# Redesigning a minibinder against a Treponema redox disulfide domain protein

The target is the hybrid cluster protein-associated redox disulfide domain-containing protein from Treponema.

Target sequence: MENQNDIKNQEKTEKPELTKDMLVSTLVAFYPELTEPLMLMGMHCISCFASQMETLEEAAMVHGLNADEVIEDLKDFLHQAEIQNEDK

Starting minibinder: SILYELERKAERIERAYERGDAEEMERLMMDFMAVLRAGYRRARARHGGDERSEEVQRYIDMKKRFREMAEKFDRLMARLEALQ

The predicted pose of the binder on its target:
Amino acid sequence: MENQNDIKNQEKTEKPELTKDMLVSTLVAFYPELTEPLMLMGMHCISCFASQMETLEEAAMVHGLNADEVIEDLKDFLHQAEIQNEDK
Amino acid sequence: SILYELERKAERIERAYERGDAEEMERLMMDFMAVLRAGYRRARARHGGDERSEEVQRYIDMKKRFREMAEKFDRLMARLEALQ
């Protein structure tokens, strides 16, 4: 039974875990800062429909990229972005 | 074969596009992707995860075809929205 007054822990920080099974559209919606790194890898969202149907892993395979390496790079990008923001 | 089935499905998708039938095109593309996903996973398992195998590469080519059709779908939707 979840307490609805438990709002302090849910404020502004509710994001799904970044995984290779995540749809590209979902990834960009929750992590908009990843749009540019994805473009630089050649995984830009040319088609809104394709991004709603493909997972990150599936998009990576079309570009000959290793999905695990892509995930690691994206997580590193997010970590570096968090450090620069100094979320104390 | 699953690859032959996907080619037949792609033909149906292209015909829906030519008719401007966005609803049918979307439905067929969702089905195409589901079948493609299952076939790719099976082919990859048959080859020990080796994406360089000829069978796995054929599924990757089919994914590229899906992306081409998705670009056509986006253009169709943009045209339909412009008519409103």
């Amino acid at each position: 039974m979840e307490n609805q007054n438990d709002i302090k822990n849910q404020e502004k920080t509710e994001k799904p875990e970044l995984t290779k099974d995540m749809l590209v559209s979902t990834l960009v919606a929750f992590y908009p800062e990843l749009t540019e790194p994805l473009m630089l890898m050649g995984m830009h969202c040319i088609s809104c429909f394709a991004s709603q149907m493909e997972t990150l892993e599936e998009a990576a395979m079309v570009h000959g990229l290793n999905a695990d390496e892509v995930i690691e790079d994206l997580k590193d990008f997010l970590h570096q972005a968090e450090i620069q923001n100094e979320d104390k | 074969s699953i690859l032959y089935e996907l080619e037949r499905k792609a033909e149906r998708i292209e015909r829906a596009y030519e008719r401007g039938d966005a609803e049918e095109m979307e439905r067929l593309m969702m089905d195409f992707m589901a079948v493609l996903r299952a076939g790719y996973r099976r082919a990859r398992a048959r080859h020990g995860g080796d994406e360089r195998s000829e069978e796995v590469q054929r599924y990757i080519d089919m994914k590229k075809r899906f992306r081409e059709m998705a670009e056509k779908f986006d253009r169709l939707m943009a045209r339909l929205e412009a008519l409103q």

All structures and binding outcomes described here are computed predictions, not experimental measurements.

## Step 1: Arg67→His

Arg67, on the binder's third helix, forms a salt bridge with target Glu54, hydrogen-bonds to target His63 and rests against target Val62. Histidine is predicted to be tolerated, with no real gain. It hydrogen-bonds to Glu54 and still reaches Val62, which may offset the loss of the salt bridge and the His63 bond. The starting design remains the incumbent.

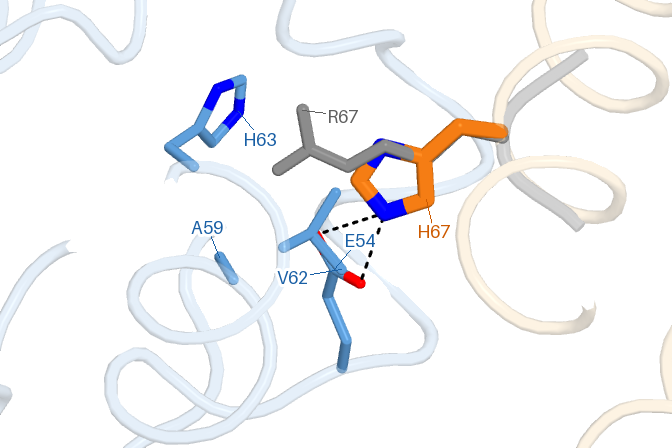
Arg67→His, with the old side chain in gray, the new one in orange, and target Glu54, Ala59, Val62 and His63 in blue. Throughout, dashed lines are the polar contacts of just the one model drawn; the text follows the consensus of the predictions, so the two can differ.

## Step 2: Tyr40→Trp

On the binder's second helix, Tyr40 leans on target Met61. Tryptophan leaves predicted binding about the same and is not kept. The larger ring touches target Glu58 as well as Met61, but elsewhere binder Ala70 and Asp74 lose hydrogen bonds to the target's Ser47–Cys48 segment, so gains and losses may cancel.

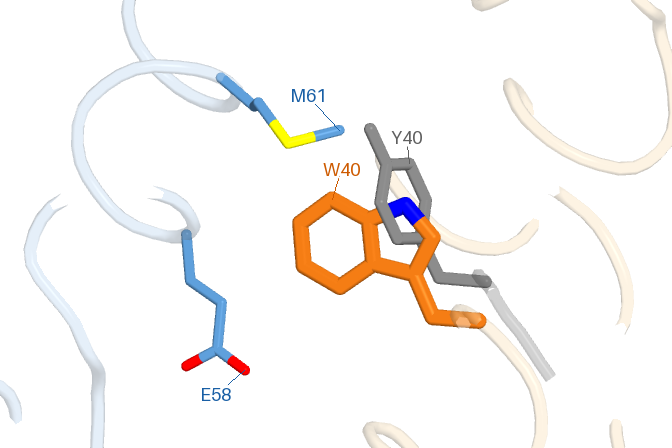
Tyr40→Trp beside target Glu58 and Met61.

## Step 3: Lys63→Phe

Binder Lys63, on the third helix, lies across target Glu54, Glu58, Met61 and Val62, pairing its charge with Glu58. The replacement is computed to be strongly favorable and becomes the incumbent.

Phenylalanine settles against Glu58 and Met61. The salt bridge goes, as do binder Phe66's contact with target Ala50 and binder Ala70's backbone hydrogen bond to target Ser47. Probably a rigid ring covering methionine and the aliphatic part of glutamate is worth more than a flexible lysine's ion pair, which must compete with water.

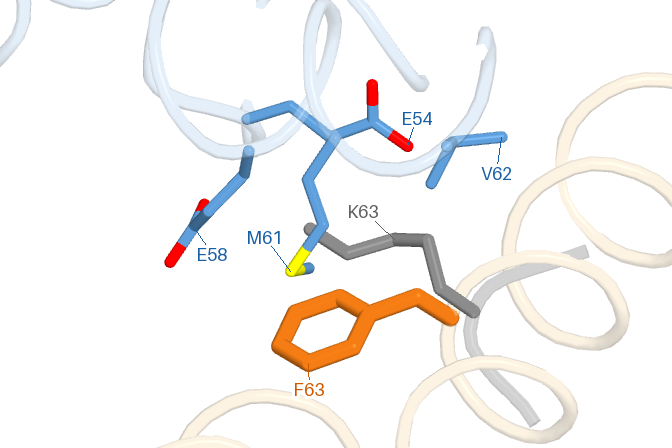
Lys63→Phe among target Glu54, Glu58, Met61 and Val62.

## Step 4: Arg37→Phe/Lys64→Leu/Arg67→Ile

Arg37, on the binder's second helix, hydrogen-bonds to the backbone of target Met53 and forms a salt bridge with target Glu58. Binder Lys64 touches target Val62, while binder Arg67 engages target Glu54 and His63. Together, the replacements are predicted to be severely damaging, and the incumbent stays.

The variant cannot be placed reliably on the target, so its contacts are unknown. Removing positive charges and hydrogen-bond donors opposite an acidic patch is a plausible cause, though no single replacement can be blamed.

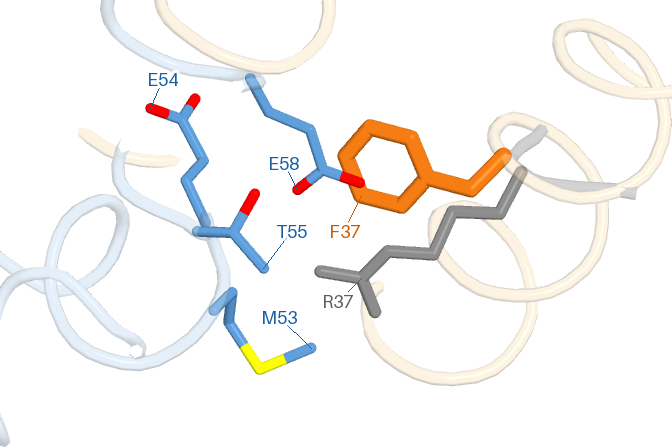
Arg37→Phe, with the variant laid onto the earlier design's pose, near target Met53, Glu54, Thr55 and Glu58.

## Step 5: Met30→Arg/Val35→Thr/Met77→Arg

Binder Met30, on the second helix, touches target Met53; neither Val35 on that helix nor Met77 on the third makes a persistent target contact. This variant is expected to be a stronger binder, and all three replacements are carried forward.

Arg30 still lies against Met53, and Thr35 and Arg77 find no lasting partner, so the contacts do not explain the gain. Extra positive charge may suit the acidic site, but the individual contributions cannot be separated.

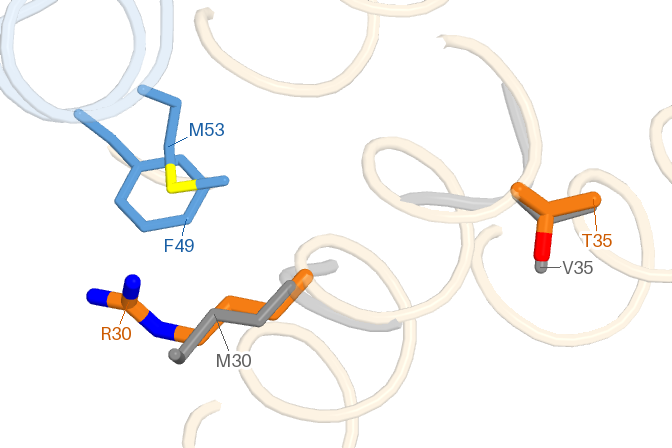
Met30→Arg and Val35→Thr, shown with target Phe49 and Met53.

## Step 6: Asp74→Leu

Further along the binder's third helix, Asp74 touches target Cys48 and hydrogen-bonds to the backbone of target Phe49. Leucine is predicted to destabilize the complex greatly and is discarded. No trustworthy bound arrangement emerges. Leucine branches much as aspartate does but cannot accept a hydrogen bond, which suggests that the target backbone needs a polar partner here.

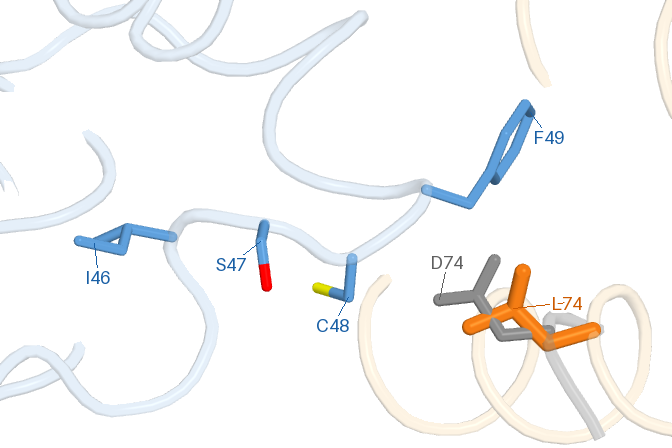
Asp74→Leu next to target Ile46, Ser47, Cys48 and Phe49.

## Step 7: Arg67→His

In the incumbent, binder Arg67 retains its bonds to target Glu54 and His63, but now touches target Ala50 rather than Val62. Histidine is computed to be favorable in this setting and joins the incumbent.

His67 hydrogen-bonds to Glu54 and contacts Val62, just as in step 1. There it merely preserves the Val62 contact, whereas here it restores it, perhaps complementing binder Phe63 one turn away. The value of a replacement can depend on the rest of the sequence.

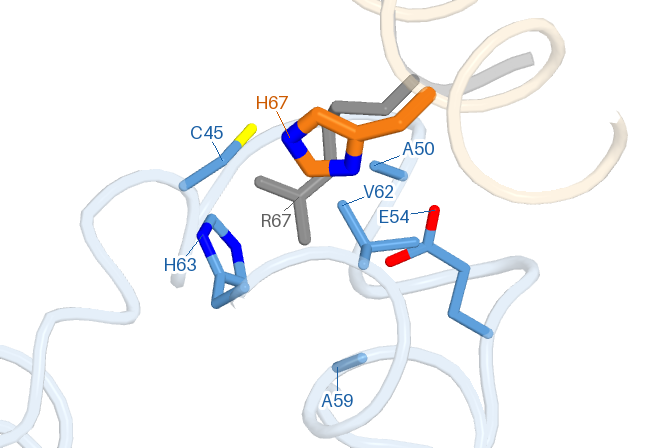
Arg67→His with surrounding target residues, including Ala50, Glu54, Val62 and His63.

## Step 8: Phe63→His

The ring of binder Phe63 covers target Glu58 and Met61. With histidine, the design is expected to be a much weaker binder, so phenylalanine stays. The new ring hydrogen-bonds to target Glu54 and touches Glu58 and Val62, and binder Phe66 regains target Ala50. Position 63 no longer reaches Met61, however, and the added contacts apparently cannot repay that loss.

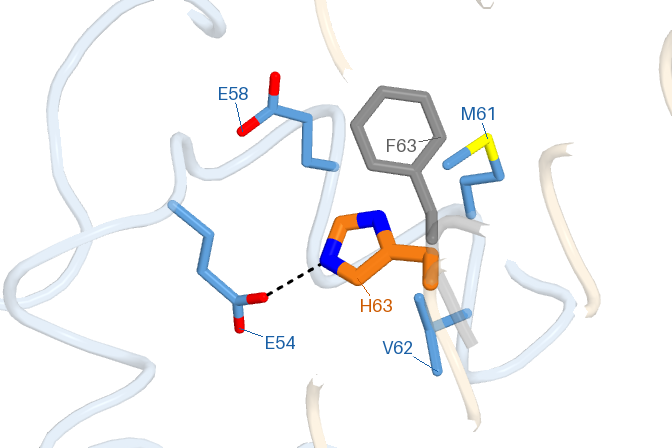
Phe63→His amid target Glu54, Glu58, Met61 and Val62.

## Step 9: Phe63→Arg

Here a long, positive side chain replaces the binder ring that lies on target Glu58 and Met61. The change is computed to be highly unfavorable and is dropped.

Arg63 forms salt bridges with target Glu54 and Glu58 and touches Val62, while binder Met33, Phe66 and Ala70 also gain contacts. Yet the Met61 contact is lost again. Since lysine reaches Met61 and still falls well short of phenylalanine, the likely requirement is a broad nonpolar face against that methionine.

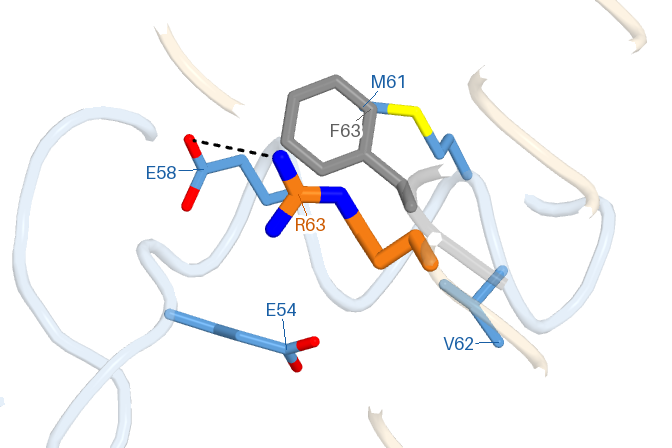
Phe63→Arg opposite target Glu54, Glu58, Met61 and Val62.

## Step 10: Tyr40→His

Binder Tyr40 meets target Met61 from the second helix. Predicted binding is essentially unchanged with histidine, and the incumbent keeps tyrosine. His40 maintains the Met61 contact, so a smaller, more polar ring seems sufficient at this position.

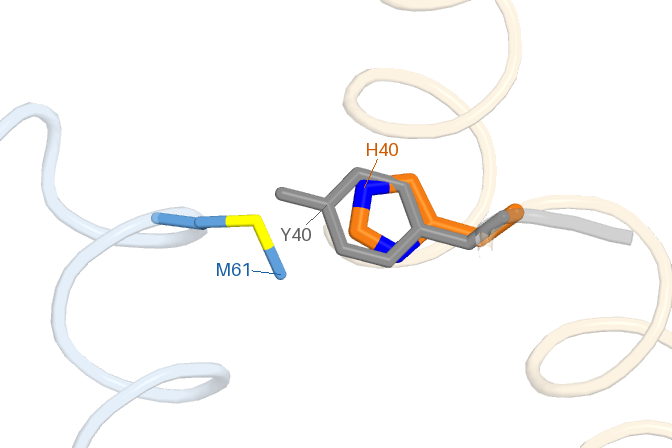
Tyr40→His alongside target Met61.

## Step 11: Asp74→Phe

Binder Asp74 now sits against target Cys48 and Phe49, still hydrogen-bonded to the latter's backbone. Phenylalanine is predicted to be very damaging and is not adopted.

The ring touches target Phe49, Gln52 and Met53, but the backbone hydrogen bond disappears and binder Met29 loses its contact with Phe49. Taken with the leucine result, this implies that hydrophobic bulk is a poor substitute for the aspartate's bond.

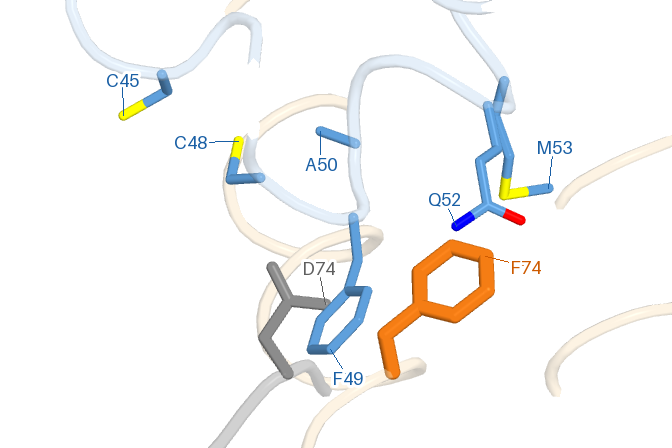
Asp74→Phe with nearby target residues, including Cys48, Phe49, Gln52 and Met53.

## Step 12: Phe63→Asn/Phe66→Pro/Asp74→Tyr

All three positions lie on the binder's third helix: Phe63 contacts target Glu58 and Met61, Phe66 target Met53, and Asp74 target Cys48 and Phe49. The combination is predicted to destabilize the complex severely, leaving the incumbent in place.

No dependable binding geometry is found. The variant removes both the ring at 63 and the carboxylate at 74, and proline tends to disrupt helices; any of these could contribute.

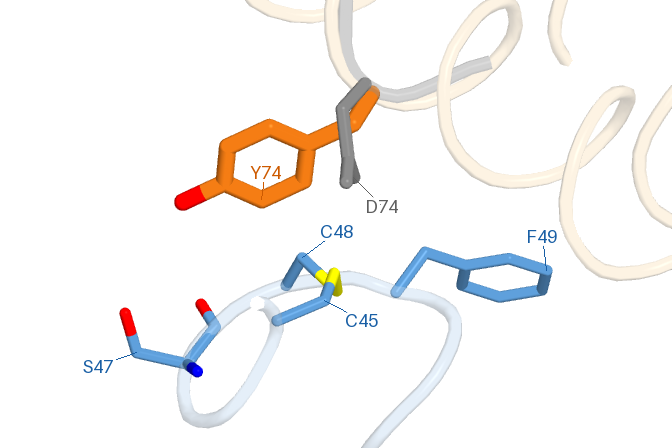
Asp74→Tyr, with the variant superposed on the earlier design's pose, near target Cys45, Ser47, Cys48 and Phe49.

## Step 13: Phe73→Met

Phe73, on the binder's third helix, rests against target Phe49. Methionine is computed to be neutral and is not carried forward. It touches the same target ring, suggesting that nonpolar contact matters more here than aromaticity.

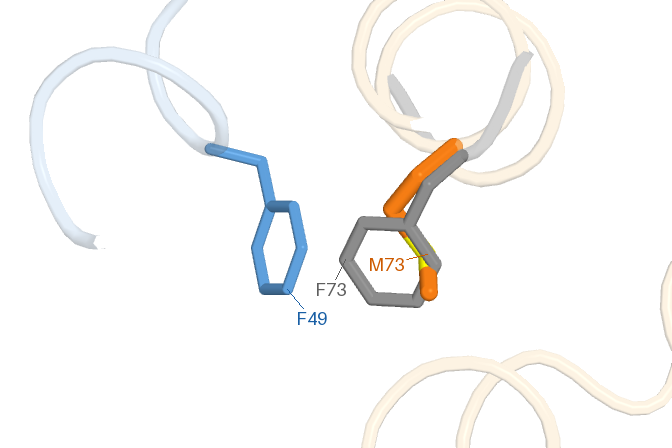
Phe73→Met beside target Phe49.

## Step 14: Tyr40→Trp

Binder Tyr40 still contacts target Met61, now sharing it with binder Phe63. Tryptophan is again predicted to be tolerated without advantage, and tyrosine stays. Trp40 touches only Met61. With three different rings performing alike, size at this position appears to matter little.

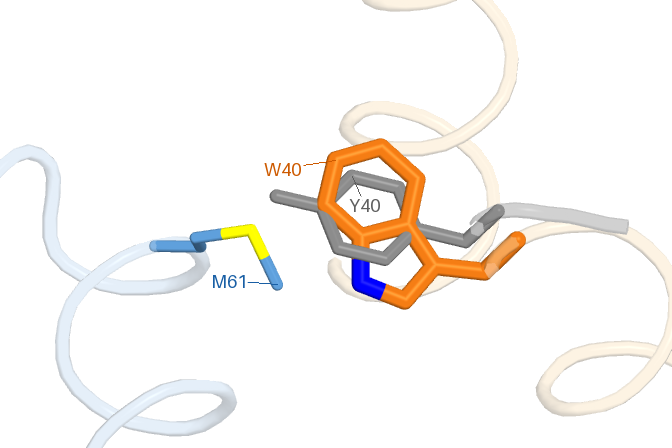
Tyr40→Trp next to target Met61.

## Step 15: Phe63→Asp

This replacement puts a short acid where binder Phe63 meets target Glu58 and Met61. A far weaker binder is expected, and the variant is set aside.

Asp63 leaves both partners, touches target Val62 and brings its negative charge close to target Glu54. Lost nonpolar contact and charge repulsion probably outweigh the new contacts of binder Arg30 with target Phe49 and binder Phe66 with target Ala50.

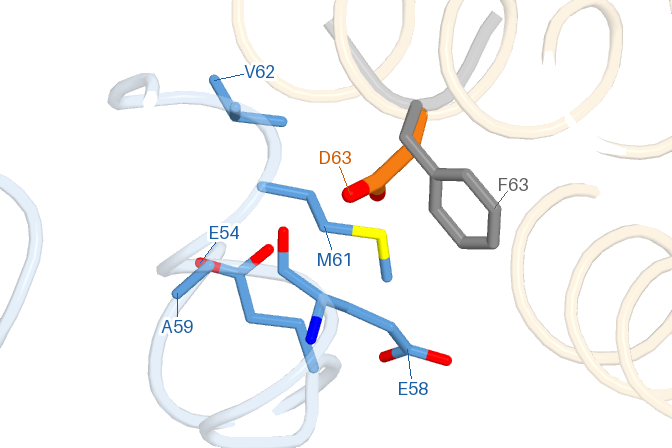
Phe63→Asp among target Glu54, Glu58, Ala59, Met61 and Val62.

## Step 16: Arg30→Tyr

Binder Arg30 lies along target Met53. Tyrosine makes no appreciable difference to computed binding, so arginine is retained. Tyr30 reaches target Phe49 as well as Met53. That extra contact may balance the lost charge, or the position may simply accept various large side chains.

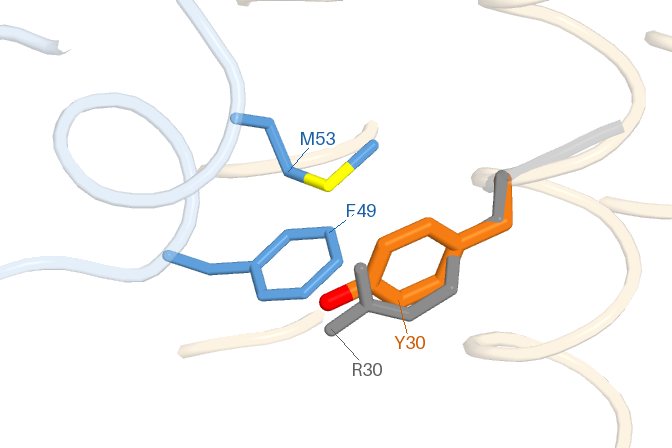
Arg30→Tyr with target Phe49 and Met53.

## The final design and what the target favors

The best design is the incumbent from step 7, carrying Met30→Arg/Val35→Thr/Lys63→Phe/Arg67→His/Met77→Arg. It is expected to be a much stronger binder than the starting design, and its interface is modelled with confidence.

Final sequence: SILYELERKAERIERAYERGDAEEMERLMRDFMATLRAGYRRARARHGGDERSEEVQRYIDMFKRFHEMAEKFDRLRARLEALQ

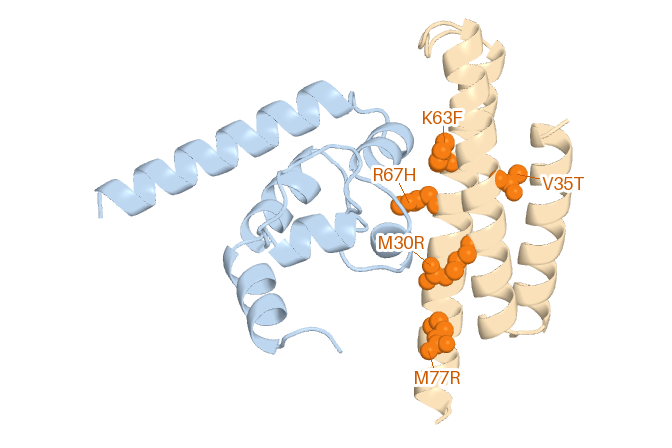
The final complex, with the target in pale blue, the binder in pale orange and side chains that differ from the start as orange spheres.

The predictions favor a binder whose second and third helices cover the target's nonpolar side chains. Binder Glu26, Met29 and Phe73 meet target Phe49, and binder Arg30, Met33 and Phe66 meet target Met53. Binder Tyr40, Ile60 and Phe63 gather around target Met61, while binder Lys64 and His67 touch target Val62. The clearest preference is for phenylalanine at binder position 63, where lysine, arginine, histidine and aspartate are all computed to be far less favorable, even when they form salt bridges.

The predictions also favor a few well-placed polar groups on the binder: Asp74 bonded to the backbone of target Phe49 and, in the final background, His67 bonded to target Glu54. Binder Arg37, which links target Glu58 and the Met53 backbone, looks worth keeping, although it is never changed alone. There is more freedom at binder positions 30, 40 and 73, which respectively accept arginine or tyrosine, rings of several sizes, and phenylalanine or methionine.

The changes to avoid, on these predictions, are a polar or charged side chain at 63, a hydrophobic one at 74, and making 37, 64 and 67 nonpolar all at once. Proline within the third helix is probably also unwise, though its effect is not isolated here.